# Mutating a helical minibinder against a yippee-like protein

A tyrosine sits on one strand of the target site, offering an aromatic ring and a hydroxyl group among loops that carry glycine, proline and charged residues. The target is Protein yippee-like from Mesangiospermae, and the binder is a 64-residue minibinder. Nothing here rests on measurement; every structure and outcome is predicted.

Target sequence: MPSLASELRRPNPSLGRRKGRSRSPVARRDGWAAAMEGSVGLPRVYSCSNCGNHVCLHDDIISKSFHGTHGRAFLFSHGRNIVMGPKQDRLLMTGIHTVADAYCRDCGEVLGWRYERAYEETQRYKEGKFVFEKIKIVKENW

Starting binder: QLLSFESAEEPWREFRQIMENYRRLRRILEAAGNEELLRQLRELRRDFIRRFFDEWERRQRERE

Backbone model:
């Protein structure tokens, strides 16, 4: 067993350090604000399947015809509460892309990736968009 | 120095290894029924993740 205390323990700084901080890969979402104000038609939220963190909206789906490492995936225009990993080139059926894995900010699970660059002109619509794998997200109360 | 932060794969490999170790230890503690240590493990894991992600994002801004 690896020792958790030797690698993971830090001073007990606790404390809402993260409140009001900038989360660069996730832009502010008008859809989220509108949902909090609306009395009917709450947004259909997807949550991280591992920890329940809210990560994307059903209304942000661009395409349901994507595939990830573990099966079906959806292409989304936006993601929330996500940290982008290092950029990597990936050879896909549609050509070479630069992508970065998308990690759940709360639990560290890989949920999919964001397209950073597409080398084929017909694929450039993907740039800045998120692929979230269906097995990694669950419907939140809908 | 020839190496740079653009060779960022080593920190992420270590991150992934640590996360796998957390999953393995969680399974052991669940089998043992030790709820107190499970709570402590969850807190340690959460703190580690937050610190790692905060540092990673800080480094990305510094490259800017």
């Amino acid at each position: 067993m690896p020792s958790l205390a030797s690698e993971l323990r830090r001073p007990n700084p606790s404390l809402g350090r993260r409140k009001g901080r900038s989360r660069s890969p996730v832009a502010r979402r008008d859809g989220w604000a509108a949902a909090m104000e609306g009395s009917v038609g709450l947004p259909r939220v997807y949550s991280c399947s591992n920890c329940g963190n809210h990560v994307c909206l059903h209304d942000d789906i661009i395409s349901k015809s994507f595939h990830g490492t573990h099966g079906r995936a959806f292409l989304f225009s936006h993601g929330r509460n996500i940290v982008m990993g290092p950029k990597q080139d990936r050879l896909l059926m549609t050509g070479i892309h630069t992508v970065a894995d998308a990690y759940c900010r709360d639990c560290g699970e890989v949920l999919g990736w964001r397209y950073e660059r597409a080398y084929e002109e017909t694929q450039r619509y993907k740039e800045g968009k998120f692929v979230f794998e269906k097995i990694k997200i669950v419907k939140e109360n809908w | 120095q020839l190496l740079s932060f653009e060779s960022a794969e080593e920190p992420w490999r270590e991150f992934r290894q640590i996360m796998e170790n957390y999953r393995r230890l969680r399974r052991i503690l669940e089998a043992a029924g030790n709820e107190e240590l499970l709570r402590q493990l969850r807190e340690l894991r959460r703190d580690f993740i937050r610190r790692f992600f905060d540092e990673w994002e800080r480094r990305q801004r510094e490259r800017e």

On the binder's first helix, Trp12 and Phe15 rest against that tyrosine, target Tyr103, while Arg23 pairs with target Glu109. The second helix runs from Arg45 and Ile49, beside target Cys107, through Phe53 to Trp56 and Glu57, which meet the target between Val83 and Pro86. Each candidate carries two mutations in the template, meaning the best binder so far.

## Candidate 1

When introduced into this binder, glutamate 9 to phenylalanine and tryptophan 56 to tyrosine are predicted to impair binding severely. Glu9, on the first helix, has no steady target contact, whereas Trp56 hydrogen-bonds to the backbone of target Met84 and lies against target Gly85 and Pro86. The candidate cannot be placed reliably, so its contacts are unknown. Tyrosine may be unable to match both the indole's breadth and the position of its hydrogen-bond donor.

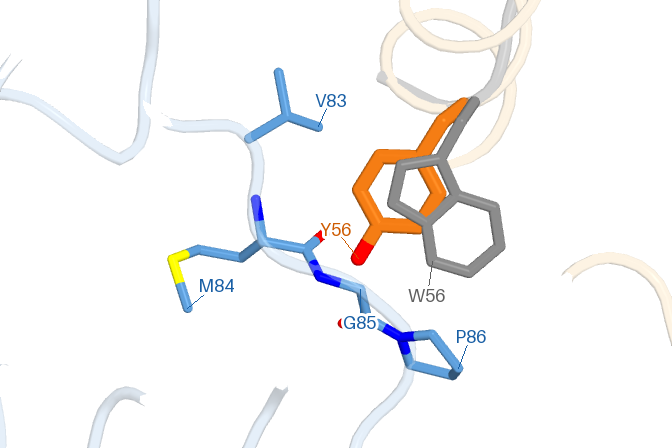
Tryptophan 56 to tyrosine, laid onto the template's pose, with the old side chain gray, the new one orange and target Val83, Met84, Gly85 and Pro86 blue. Dashes in these pictures mark polar contacts in a single prediction; a bond that most other predictions lack is treated as absent in the text.

## Candidate 2

Against the target, tryptophan 56 to tyrosine with glutamine 60 to methionine makes for a far worse predicted binder. Gln60, one turn beyond Trp56, has no lasting hold on the target, and no trustworthy pose emerges after mutation. Suspicion falls on Tyr56, shared with the previous candidate, although it is not tested alone. The starting binder remains the template.

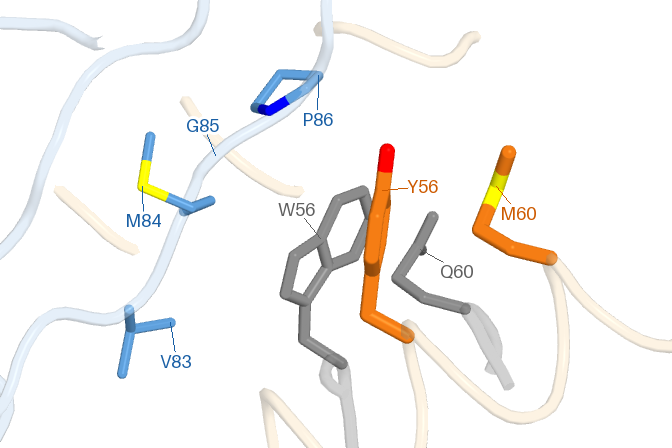
Tryptophan 56 to tyrosine and glutamine 60 to methionine, with target Val83 to Pro86.

## Candidate 3

Once tryptophan 12 to methionine and tryptophan 56 to tyrosine are introduced, the binder is expected to become much weaker. In the template, these tryptophans converge from separate helices on target Gly85 and Pro86. Glycine leaves backbone exposed and proline offers a nonpolar ring, both good surfaces for an indole. Removing both indoles plausibly explains why this candidate finds no dependable position.

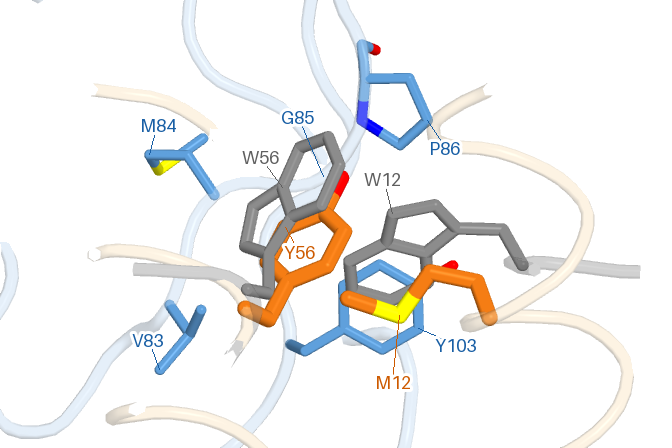
Tryptophan 12 to methionine and tryptophan 56 to tyrosine, with target Met84, Gly85, Pro86 and Tyr103.

## Candidate 4

With glutamate 9 to phenylalanine and isoleucine 49 to valine, predicted affinity for the target increases. Phe9 settles against target Pro86, where glutamate had no steady contact. Val49, a carbon smaller than isoleucine, keeps target Cys107 and also meets target Gly108.

The binder shifts and gains polar contacts: Arg26 hydrogen-bonds to target Asn50, while Arg45 and Arg46 form salt bridges with target Glu109 and Asp106, respectively. The smaller valine may let the helix sit closer, but its share cannot be separated from that of Phe9. Both mutations enter the template.

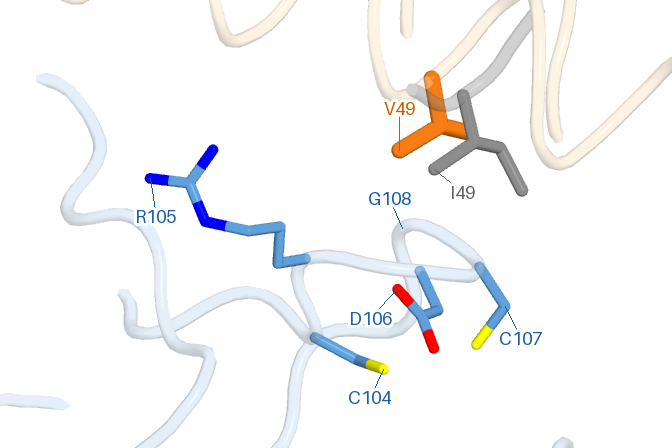
Isoleucine 49 to valine, with target Cys104 to Gly108.

## Candidate 5

The variant with tryptophan 12 to glutamine and arginine 45 to methionine looks, in prediction, like a far worse binder than the template. Trp12 covers target Gly85, Pro86 and Tyr103. Arg45 leans on target Cys107, hydrogen-bonds to its backbone and pairs with target Glu109. No reliable pose results, perhaps because glutamine lacks the aromatic face and methionine lacks the charge and donors.

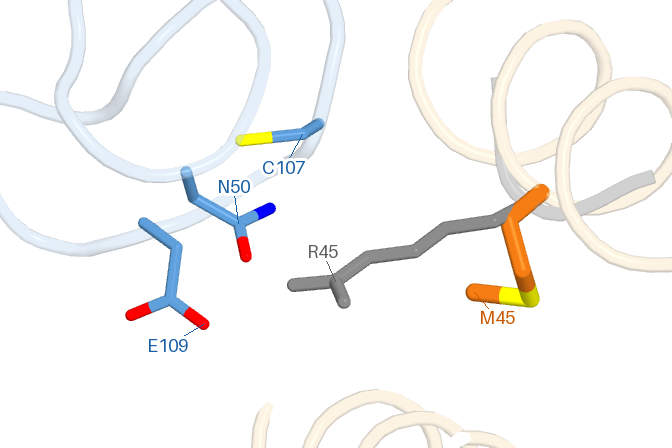
Arginine 45 to methionine, laid onto the template's pose, with target Asn50, Cys107 and Glu109.

## Candidate 6

Introduced together, phenylalanine 15 to asparagine and valine 49 to methionine greatly impair computed binding. Phe15 lies against target Tyr103, and Val49 against target Cys107 and Gly108. The candidate's placement is too uncertain to read. Asparagine presumably gives up the aromatic packing, and methionine may be too long for a position so near the target loop.

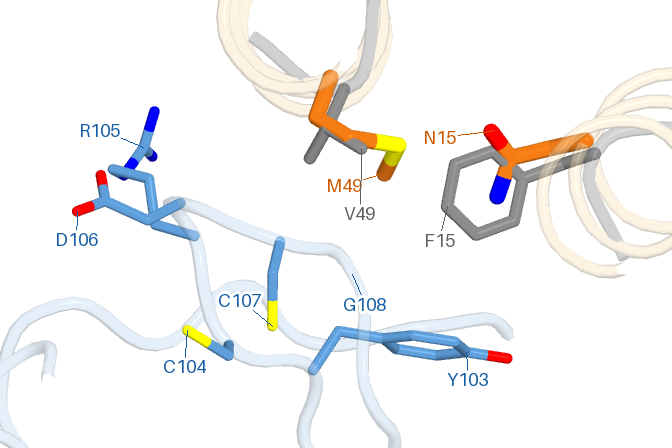
Phenylalanine 15 to asparagine and valine 49 to methionine, with target Tyr103 to Gly108.

## Candidate 7

Against the target, tryptophan 12 to methionine with glutamine 17 to glutamate makes for a worse modelled binder. Met12 keeps target Pro86 and Tyr103 but loses target Gly85, while binder position 17 has no steady contact in either form. As the pose moves, Phe9 reaches target Gln88, but Arg45 loses its hydrogen bond and salt bridge, and Arg46 parts from target Asp106. Methionine seems only a partial substitute for the flat indole.

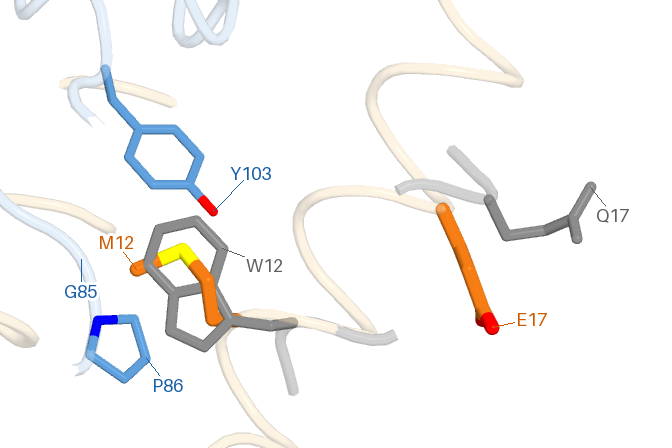
Tryptophan 12 to methionine and glutamine 17 to glutamate, with target Gly85, Pro86 and Tyr103.

## Candidate 8

Once methionine 19 to arginine and phenylalanine 52 to tyrosine are introduced, predicted binding becomes far weaker. Met19, on the first helix, only grazes target Cys107 and Gly108, and Phe52, on the second, has no stable target contact. These sparse contacts do not explain why a dependable pose is lost. Added charge or polarity might disturb packing between the helices.

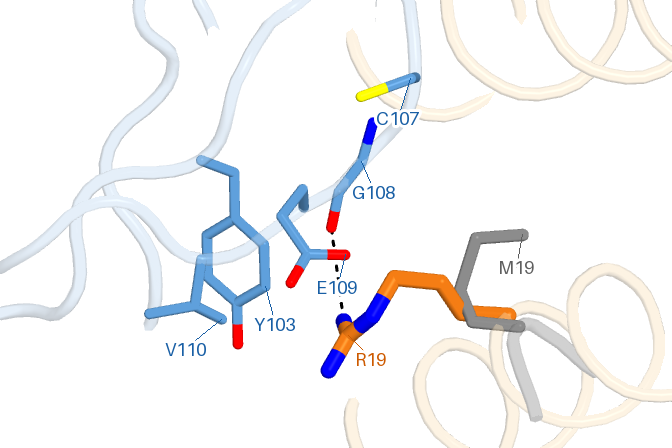
Methionine 19 to arginine, with target Tyr103 and Cys107 to Val110.

## Candidate 9

With phenylalanine 9 to tyrosine and phenylalanine 53 to isoleucine, affinity is expected to fall sharply. Tyr9 retains target Pro86 and adds target Gln88. Phe53 spans target Val83, Tyr103, Arg105 and Gly108, but Ile53 reaches only the valine and arginine. The binder moves, and its Glu57 leaves target Val83. The lost contacts suggest that the centre of the site needs the ring's reach, though Tyr9 may contribute.

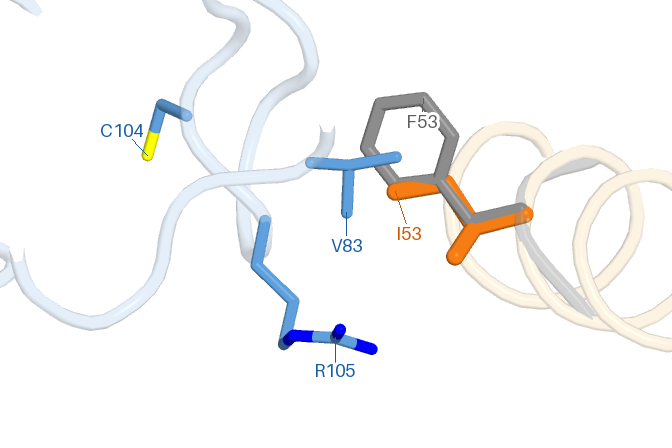
Phenylalanine 53 to isoleucine, with the old binder laid onto the new pose beside target Val83, Cys104 and Arg105.

## Candidate 10

The variant with tyrosine 22 to glutamine and phenylalanine 52 to glutamate is modelled as a much worse binder than the template. Neither position steadily engages the target before or after, yet the pose changes and Phe9 comes off target Pro86. Direct contacts at the mutated positions offer no explanation. These aromatics may support the binder's own fold, which would also fit the earlier result with Tyr52.

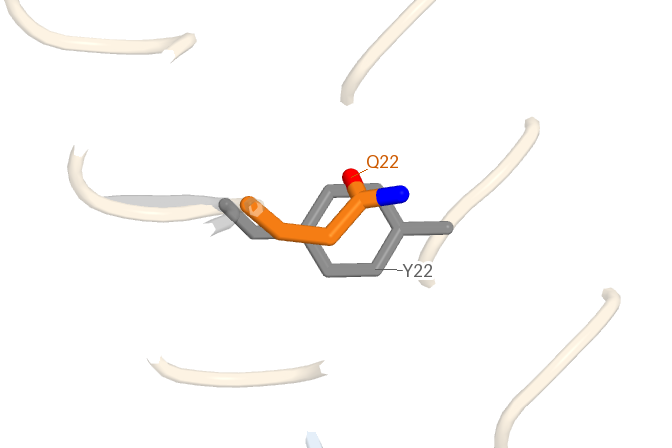
Tyrosine 22 to glutamine, with the old binder laid onto the new pose and no target residue near enough to draw.

## Candidate 11

When introduced into this binder, isoleucine 18 to valine and valine 49 to alanine have essentially no effect on predicted binding. Position 18, on the first helix, makes no steady target contact either way. Ala49 keeps target Cys107 but gives up target Gly108, and in the shifted pose Arg46 loses its salt bridge to target Asp106. A small side chain appears tolerated despite these losses. The template keeps Ile18 and Val49.

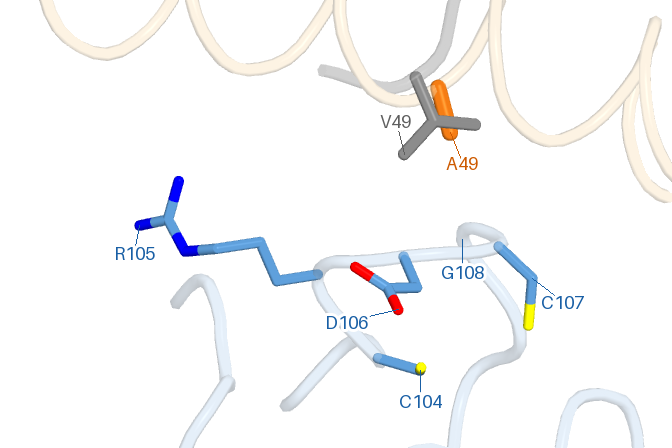
Valine 49 to alanine, with target Cys104 to Gly108.

## Candidate 12

Against the target, valine 49 to methionine with aspartate 54 to glutamate makes for a far worse computed binder. Val49 fits against target Cys107 and Gly108, whereas Asp54 merely brushes target Arg105, and glutamate preserves its charge. For the second time, a Met49 candidate cannot be placed with confidence. Since alanine is tolerated, crowding by the long side chain is the likelier cause.

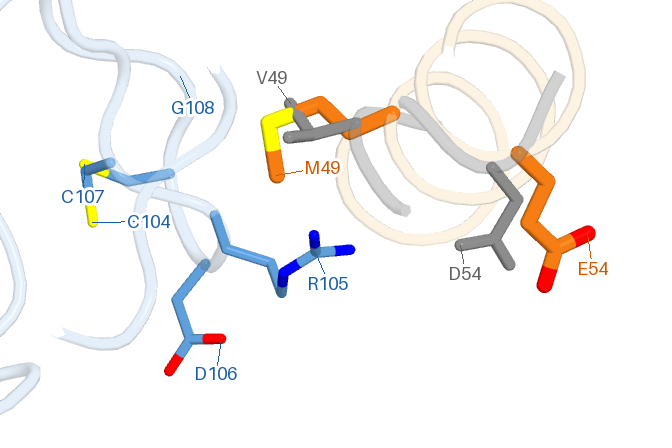
Valine 49 to methionine and aspartate 54 to glutamate, with target Cys104 to Gly108.

## Candidate 13

Once arginine 23 to asparagine and phenylalanine 48 to tyrosine are introduced, the binder is predicted to become tighter. The pose adjusts, and Asn23 hydrogen-bonds to target Glu109 in place of arginine's salt bridge. Position 48, on the second helix, has no steady target contact with either ring. Because binder Arg45 already pairs with that glutamate, a short neutral partner may suit it better than another positive charge, though Tyr48 could act indirectly. Both mutations carry forward.

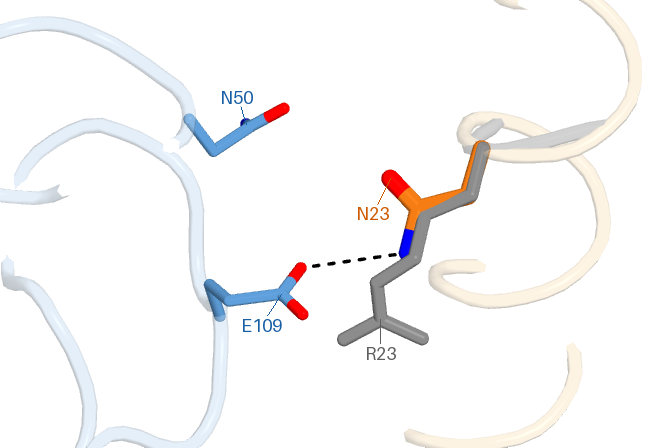
Arginine 23 to asparagine, with the old binder laid onto the new pose beside target Asn50 and Glu109.

## Candidate 14

With arginine 26 to leucine and arginine 45 to lysine, modelled affinity decreases. Leu26, on the first helix, cannot keep the hydrogen bond to target Asn50. Lys45 only skims target Asn50, Cys107 and Glu109, losing arginine's backbone hydrogen bond and salt bridge. Elsewhere, Phe15 leaves target Gly108, and Arg16 loses the bonds it makes in the template to target Asp101 and Tyr103. Charge alone seems insufficient at binder position 45, where arginine's forked tip can serve two partners.

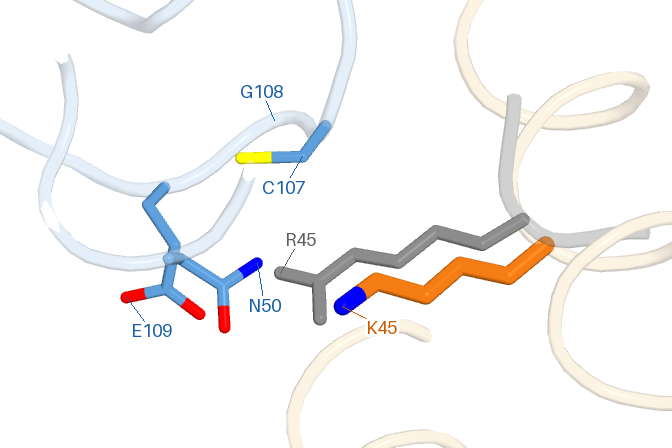
Arginine 45 to lysine, with target Asn50, Cys107, Gly108 and Glu109.

## Candidate 15

The variant with proline 11 to lysine and methionine 19 to isoleucine looks like a better binder than the template in prediction. Ile19 rests on target Gly108, as Met19 does by this stage, and neither residue at position 11 steadily contacts the target. Val49 additionally meets target Asp106. The contacts explain little; removing proline may steady the first helix, or the less flexible isoleucine may pack more firmly. Both mutations join the template.

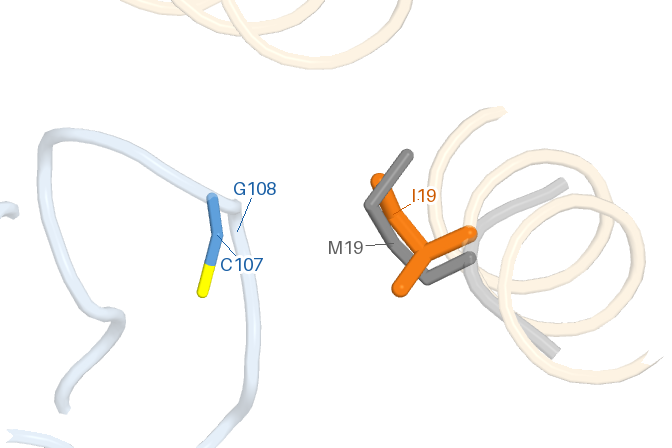
Methionine 19 to isoleucine, with target Cys107 and Gly108.

## Candidate 16

When introduced into this binder, serine 4 to threonine and tryptophan 56 to tyrosine impair predicted binding. Position 4, early in the first helix, has no lasting target contact in either form. Trp56 bonds to the backbone of target Met84 and lies on target Pro86, whereas Tyr56 makes only glancing contact with that stretch. This supports the inference that tyrosine cannot replace the indole here. Neither mutation is kept.

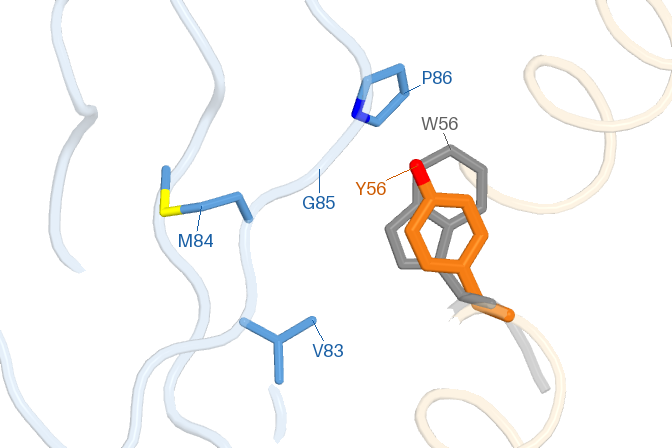
Tryptophan 56 to tyrosine, with target Val83 to Pro86.

## What the target wants from a binder

Candidate 15 is the best design overall and is predicted to bind far better than the start. It carries Phe9, Lys11, Ile19, Asn23, Tyr48 and Val49.

Final binder: QLLSFESAFEKWREFRQIIENYNRLRRILEAAGNEELLRQLRELRRDYVRRFFDEWERRQRERE

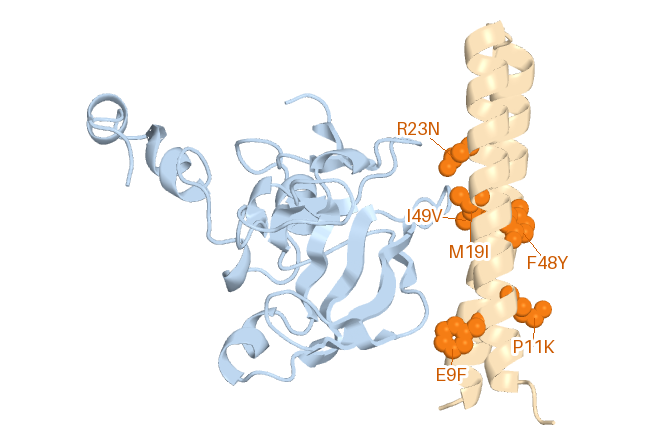
The final complex, with the target pale blue, the binder pale orange and side chains that differ from the start as orange spheres.

The predictions favor broad aromatic side chains over the target's strands and its Gly85–Pro86 loop. Binder Trp12 and Phe15 cover target Tyr103, Phe53 spans the centre, and Trp56 combines packing on target Pro86 with a hydrogen bond to the backbone of target Met84.

Around target Cys107 and Gly108, they favor compact nonpolar residues, binder Val49 and Ile19, bordered by polar partners. Binder Arg45 and Asn23 engage target Glu109, and Arg26 meets target Asn50. Binder Arg16, Arg46 and Glu57 complement the charges of target Asp101, Asp106 and Arg105, respectively.

Because mutations come in pairs, single-position preferences remain inferences. Within that limit, the predictions argue against replacing the binder's interface aromatics, placing methionine at position 49, trading Arg45 for lysine or methionine, or making positions 19, 22 and 52 more polar.